Q: The target is Csm2, a CRISPR system Cms protein from Desulfobacterales.

Target sequence: MNFWKDKEKGHVNAELFSKEAERMAEKLGNEGKNFKGKIDKNKSSQIRKFYDELVRLADEVRHAPERWPLIEPRVHMLVAKAAYASGRGLVSDGFRGFIQDGATSVSNPEELQIWKDYFESIIGFFKMKYPKD

Starting minibinder: QKKYELIDKEEFVFDDDDDDDDDDDDDDDEDEEEEAFRRIFIEELASTLQANGYFLRIFDENGKVILQSPEPNSKVNFNTKSKVLTVEIFRPQ

Backbone model:
Amino acid sequence: MNFWKDKEKGHVNAELFSKEAERMAEKLGNEGKNFKGKIDKNKSSQIRKFYDELVRLADEVRHAPERWPLIEPRVHMLVAKAAYASGRGLVSDGFRGFIQDGATSVSNPEELQIWKDYFESIIGFFKMKYPKD
Amino acid sequence: QKKYELIDKEEFVFDDDDDDDDDDDDDDDEDEEEEAFRRIFIEELASTLQANGYFLRIFDENGKVILQSPEPNSKVNFNTKSKVLTVEIFRPQ
């Protein structure tokens, strides 16, 4: 997962919030559809559980960046939660991979905020395409 | 003796969403699958945290330690039928 256009200048990769988010939302929708074209995996309710936890962690570290070493393990726990949800058939392997890539790529509070915003953008595009899942 | 700092304690609850009350008596294969999924959770959690320099201790709902890493020869007999796990996360001092 590439958070930066220019890391040393603090320039965020803005494509995460548009082109990449739309591409991921489409991927998750295609992986989540059953034979009738209805979302069976990657329902908004399942994806939102991970997003809400990510928001909570991002808010905690935003208010107290010095707590990052205490918060980082909770970010890693999302990988196990995604693996469990994938095993139960609640989310696609592409979603599990998204969580794994994000959790292993984030190394500081700023990157956690960028990942949270990327995930929010993905949900926005997903809801636009599948408003009644 | 190596010292570890407890930095987090969290409870994980299995099966807290959508009780599919399927009353069929043919659920034996589902139980084995669910045990496998819970094992995946435990193994992935321990692997990911250990790879990032953290250690953990996992308790079942009765307070029994079912996994503790990074112990040498730490084969912990764990009961994946537990609906609640308590996870303690440590880092070396």

A: The structures and binding outcomes discussed here are computed predictions, not measurements.

Q: What does Phe14→Tyr + Leu49→Tyr do to the binder?

A: Computed binding goes down sharply, so the starting design remains the running best. Loop residue Phe14 rests on the target's Tyr84, and Leu49, in helix 2, on its Pro73. The candidate has no reliable pose. Both mutations add a hydroxyl, which may be costly to bury.

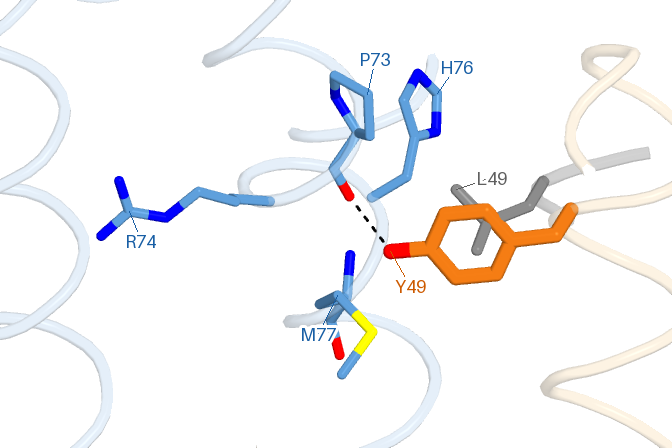
Leu49→Tyr near target Pro73, His76 and Met77, with the old side chain gray, the new one orange and target residues blue. Dashes in these pictures mark polar contacts in a single prediction; the discussion ignores those that don't recur across predictions.

Q: And Asp15→Glu + Tyr54→Arg?

A: This pair is predicted to be very harmful. Both are loop positions: Asp15 forms a salt bridge with target Arg88, while Tyr54 hydrogen-bonds to target Glu72 and lies against Pro73. Lengthening the acid or losing the ring could explain why no convincing complex emerges.

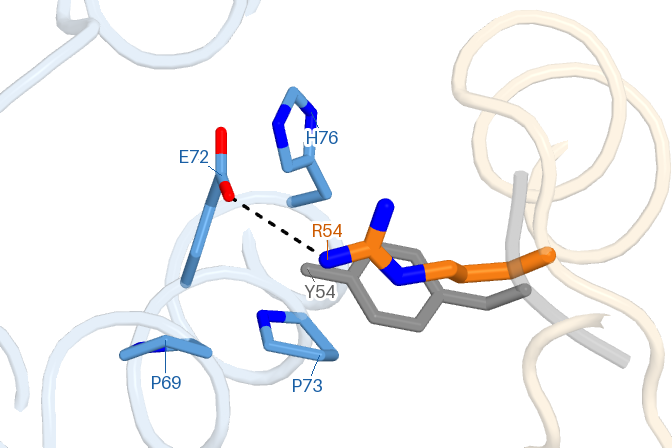
Tyr54→Arg beside target Pro69, Glu72, Pro73 and His76.

Q: How does Glu44→Ala + Leu49→Phe fare?

A: Computed binding goes up, and both mutations enter the running best. In helix 2, Ala44 keeps the glutamate's contact with target Ala80, and Phe49 reaches beyond target Pro73 to His76 and Met77. Binder Thr48 gains target Val79, binder Tyr54 trades its Glu72 hydrogen bond for contact with His76, and binder Glu34 stops leaning on target Tyr84. Wider nonpolar coverage and removing a charge beside a methyl group are both plausible benefits, but their effects cannot be separated.

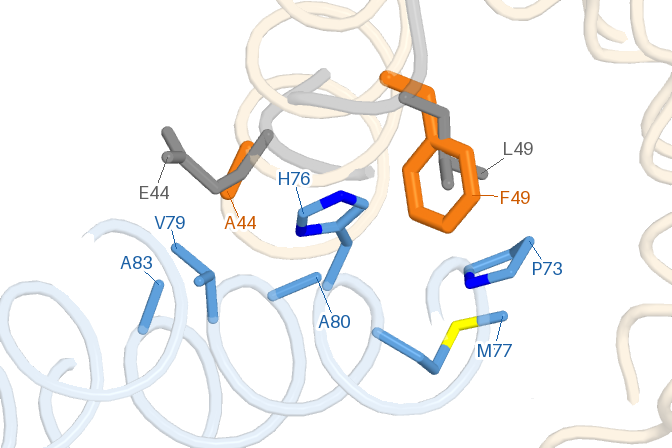
Leu49→Phe and Glu44→Ala with target Pro73, His76, Met77 and Ala80.

Q: What about Phe37→Met + Phe49→Ala?

A: It is predicted to be strongly harmful and is dropped. In helix 2, Phe37 covers target Tyr84, Gly87 and Arg88, while Phe49 covers the Pro73 patch. With a flexible chain and a methyl replacing these rings, the binder's placement becomes uncertain, perhaps for lack of broad packing surfaces.

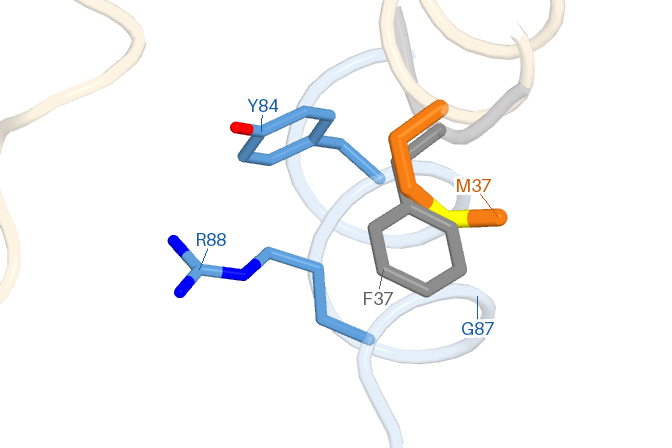
Phe37→Met beside target Tyr84, Gly87 and Arg88.

Q: What happens with Phe37→Glu + Phe41→His?

A: Computed binding goes far down, with no dependable pose. Phe41, one helical turn from Phe37, normally lies against target Ala80, Lys81 and Tyr84. Making both positions more polar probably spoils a continuous hydrophobic face, even though glutamate could in principle pair with target Arg88.

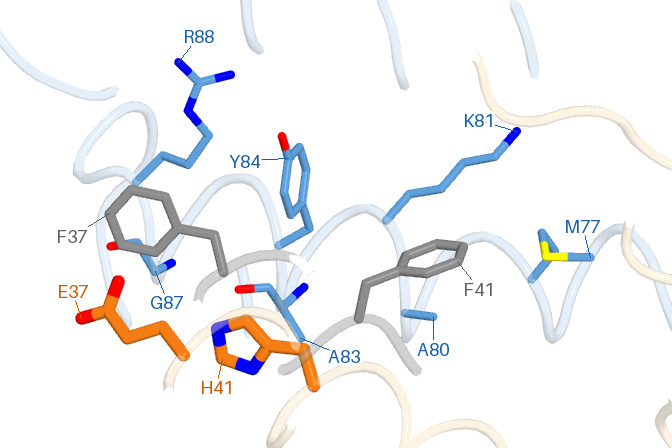
Phe41→His and Phe37→Glu, overlaid on the earlier pose, near target Ala80, Lys81, Tyr84 and Arg88.

Q: And Phe37→Tyr + Ala44→Gly?

A: The prediction is that this is very harmful, and the new contacts are unclear. Tyrosine retains the ring that meets target Tyr84. Glycine removes the methyl touching target Ala80 and tends to loosen helices, which offers one explanation, although the added hydroxyl cannot be excluded here.

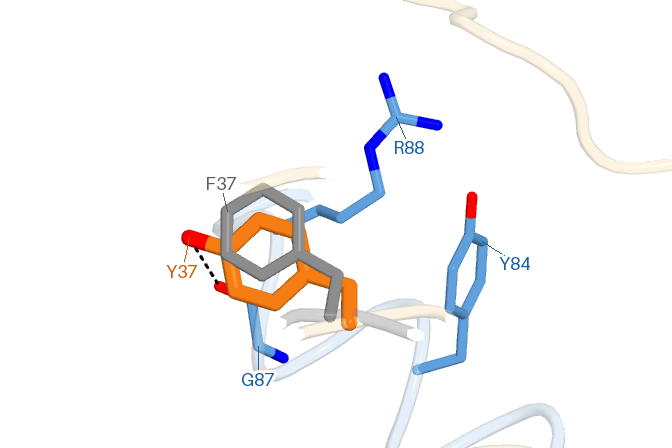
Phe37→Tyr near target Tyr84, Gly87 and Arg88.

Q: How about Ile40→Trp + Ile89→Met?

A: Computed binding goes down steeply, leaving no trustworthy arrangement. Ile40 in helix 2 touches target Ala83, and Ile89 in strand 4 touches target Pro73. Tryptophan may be too bulky, or methionine may support the strand less well than branched isoleucine.

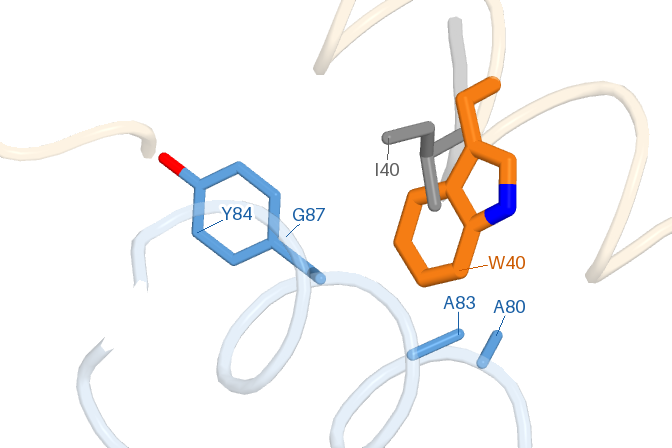
Ile40→Trp, overlaid on the earlier pose, with target Ala80, Ala83, Tyr84 and Gly87.

Q: What comes of Phe37→Tyr + Phe49→Gln?

A: It is predicted to be very harmful, although the binder still docks. Tyr37 keeps the phenylalanine's partners. Gln49 touches target Pro73 and hydrogen-bonds to its backbone, but gives up His76 and Met77. Among other shifts, binder Asp8 loses its salt bridge to target Arg74, and binder Asn52 gains a hydrogen bond to target His76. New hydrogen bonds seem a poor substitute for the ring's packing at position 49.

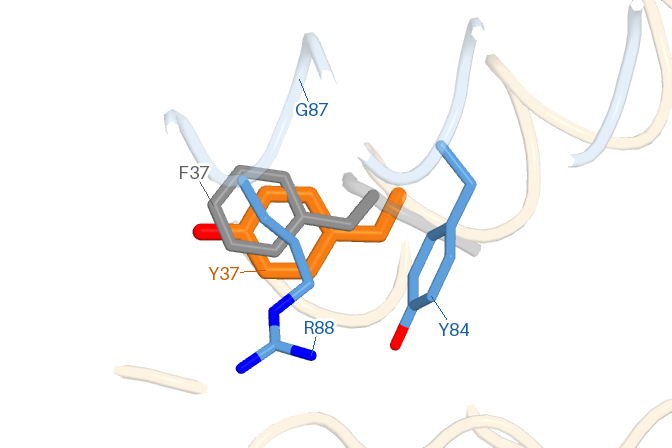
Phe37→Tyr with target Tyr84, Gly87 and Arg88.

Q: And Leu45→Val + Tyr54→Asn?

A: Computed binding goes down a long way, and the pose is unresolved. Leu45 in helix 2 reaches target Met77 and Ala80, while Tyr54 covers target Pro73 and His76. Both replacements are shorter and may leave gaps, and valine is also less suited to a helix.

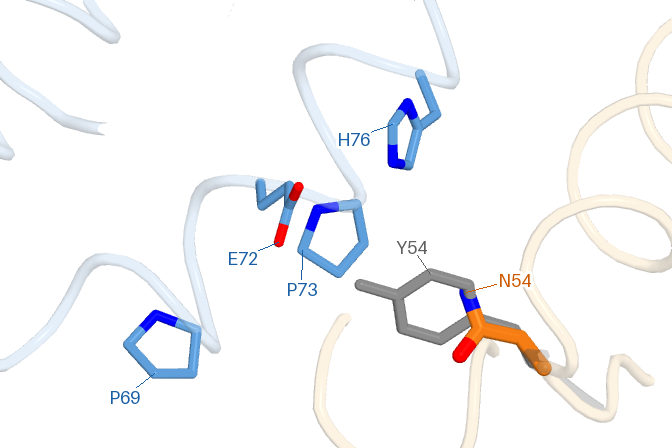
Tyr54→Asn, overlaid on the earlier pose, near target Glu72, Pro73 and His76.

Q: What does Asp16→Glu + Leu45→Arg do?

A: The pair is predicted to be severely harmful, with no clear docking. Asp16 in helix 1 pairs with target Arg88, and glutamate preserves that charge. Arginine at 45 is the likelier culprit, since it puts a charge where leucine meets the target's nonpolar Met77 and Ala80.

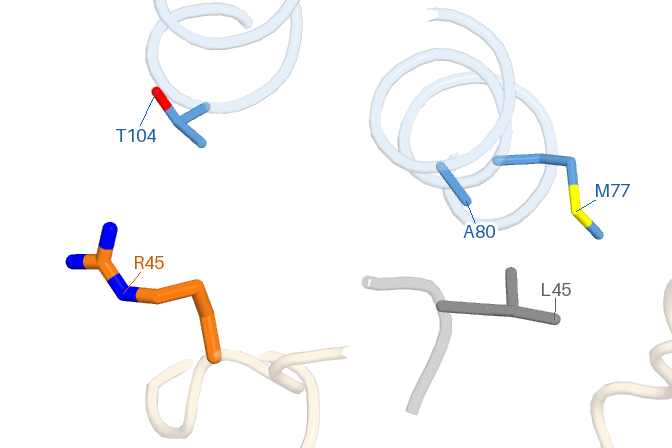
Leu45→Arg, overlaid on the earlier pose, with target Met77, Ala80 and Thr104.

Q: How does Asp15→Lys + Glu34→Leu turn out?

A: Computed binding goes down heavily. In the running best, Asp15 pairs with target Lys49 and makes a backbone hydrogen bond with target Arg88, which also forms a salt bridge with Glu34 of binder helix 2. The candidate cannot be placed reliably, plausibly because it removes acids and adds a positive charge beside basic residues.

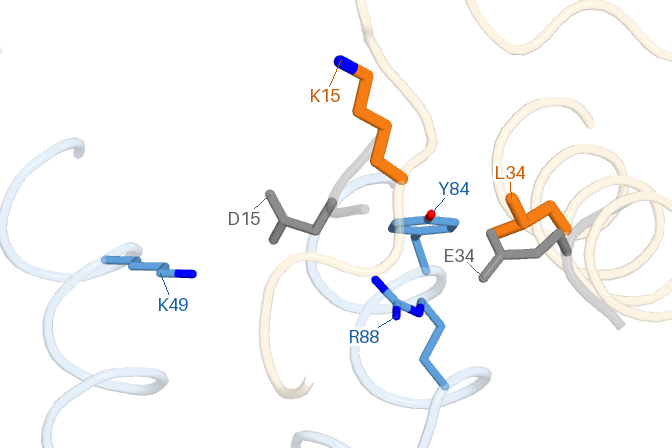
Asp15→Lys and Glu34→Leu near target Lys49, Tyr84 and Arg88.

Q: What about Glu10→Tyr + Phe41→Ile?

A: This is predicted to be very harmful, and no credible pose remains. Glu10 in strand 1 forms a salt bridge with target Arg74 that neutral tyrosine cannot reproduce. Isoleucine stays hydrophobic but may not span target Ala80, Lys81 and Tyr84 as Phe41 does.

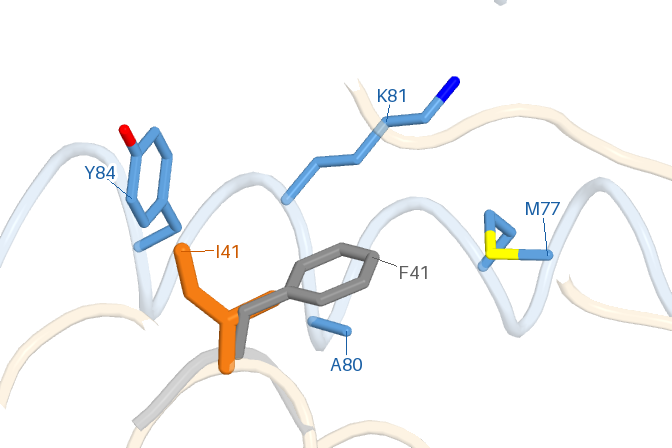
Phe41→Ile, overlaid on the earlier pose, beside target Met77, Ala80, Lys81 and Tyr84.

Q: And Phe12→Tyr + Phe41→Met?

A: Computed binding goes down greatly, leaving the contacts uncertain. Phe12 in strand 1 shares target Lys81 and Tyr84 with Phe41. Adding a hydroxyl to one ring while replacing the other with a flexible chain may disrupt this aromatic cluster.

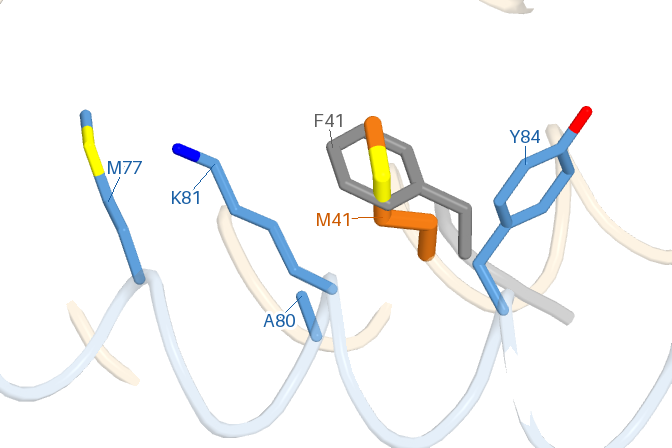
Phe41→Met near target Met77, Ala80, Lys81 and Tyr84.

Q: What is the result of Phe14→Leu + Phe41→Leu?

A: The leucines together are predicted to be highly harmful. Both original rings touch target Tyr84, and without them the binder finds no settled position. Hydrophobicity alone seems insufficient, and flat aromatic shape may matter, though position 41 has only changed alongside another mutation.

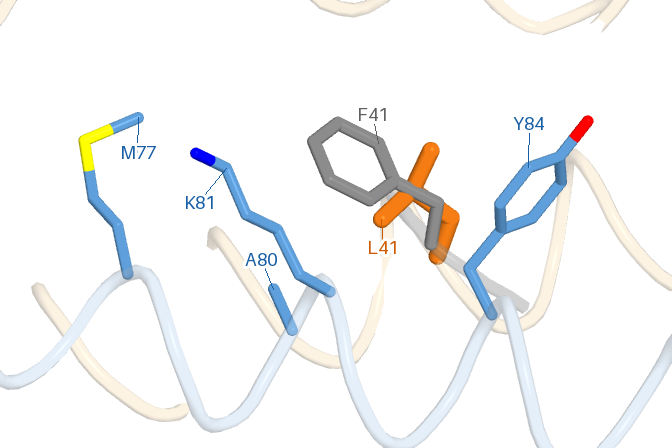
Phe41→Leu with target Met77, Ala80, Lys81 and Tyr84.

Q: How about Ala44→Arg + Phe49→Arg?

A: Computed binding goes far down, so the running best still carries only Glu44→Ala + Leu49→Phe. Ala44 sits against target Ala80, and Phe49 against target Pro73, His76 and Met77. No reliable complex emerges, probably because long, charged side chains fit this largely nonpolar surface poorly.

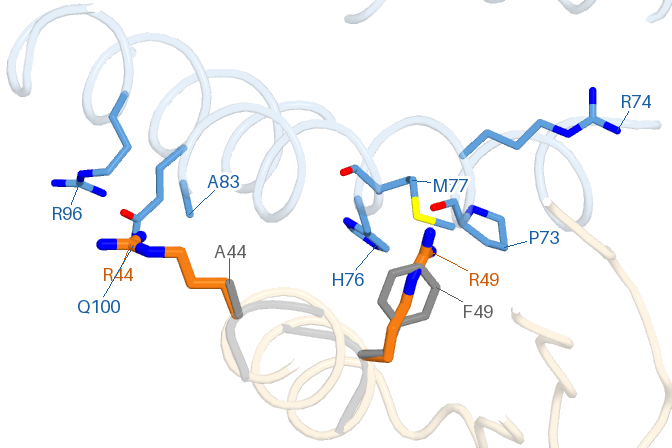
Phe49→Arg and Ala44→Arg, overlaid on the earlier pose, near target Pro73, His76, Met77 and Ala83.

Q: What happens with Asp8→Leu + Phe37→Tyr?

A: Computed binding goes up sharply, making this the running best. In strand 1, Leu8 exchanges the aspartate's salt bridge with target Arg74 for packing against Pro73 and Arg74. Tyr37 keeps target Tyr84, Gly87 and Arg88. Binder Glu10 gains a salt bridge to target Lys81, and binder Asp15 gains hydrogen bonding to target Tyr84, while binder Phe41 and Ile89 lose Lys81 and Pro73 respectively.

Leucine may extend the hydrophobic face while Glu10 still balances Arg74. Tyr37 also appears in two rejected candidates, which suggests their other mutations are the problem, but whether it helps or is merely tolerated is unknown.

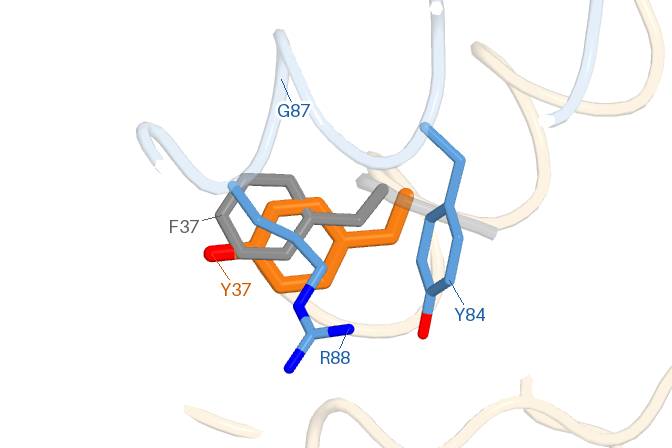
Phe37→Tyr beside target Tyr84, Gly87 and Arg88.

Q: And Glu10→Arg + Ala44→Ile?

A: It is predicted to be very harmful and is not kept. Glu10 now bridges target Arg74 and Lys81, where arginine would probably be repelled. Isoleucine may also crowd target Ala80, which alanine already touches. Without a dependable pose, either explanation is possible.

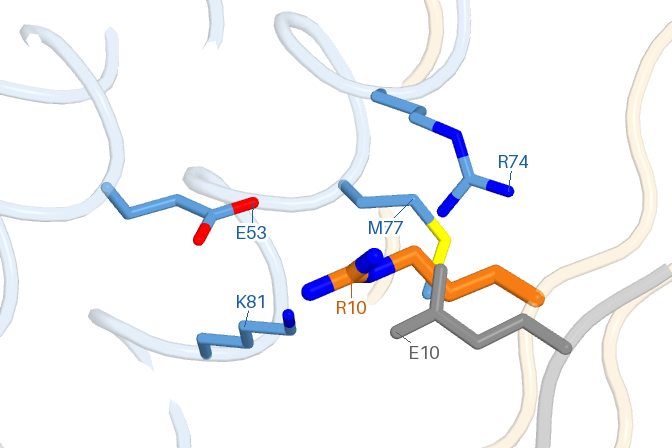
Glu10→Arg, overlaid on the earlier pose, with target Glu53, Arg74, Met77 and Lys81.

Q: Which design is best overall?

A: The one carrying Asp8→Leu + Phe37→Tyr + Glu44→Ala + Leu49→Phe. Its computed binding is far above the starting design's, and its interface is predicted with confidence.

Final sequence: QKKYELILKEEFVFDDDDDDDDDDDDDDDEDEEEEAYRRIFIEALASTFQANGYFLRIFDENGKVILQSPEPNSKVNFNTKSKVLTVEIFRPQ

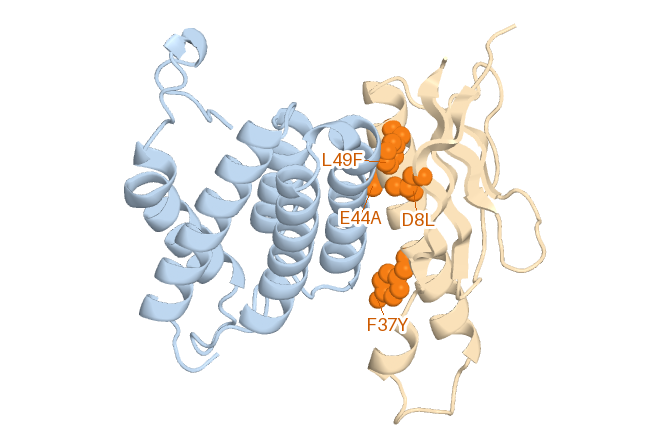
The final complex, with the target pale blue, the binder pale orange and side chains that differ from the start as orange spheres.

Q: What does this target want from a binder?

A: The predictions favor a mostly nonpolar face on binder helix 2: Phe49 against target Pro73, His76 and Met77; Phe41, Leu45 and a small Ala44 around target Ala80; Ile40 on target Ala83; and an aromatic ring at 37 by target Tyr84 and Gly87. Binder Leu8, Phe12, Phe14 and Tyr54 widen that face. At its edge, they favor acids, with binder Glu10 meeting target Arg74 and Lys81, and binder Asp15, Asp16 and Asp19 around target Arg88.

Because the mutations come in pairs, rules for single positions are inferences. With that caution, the predictions favor avoiding positive charges near the target's basic residues, polar or oversized side chains in the nonpolar center, glycine in the contact helix, and the loss of aromatic rings at the interface.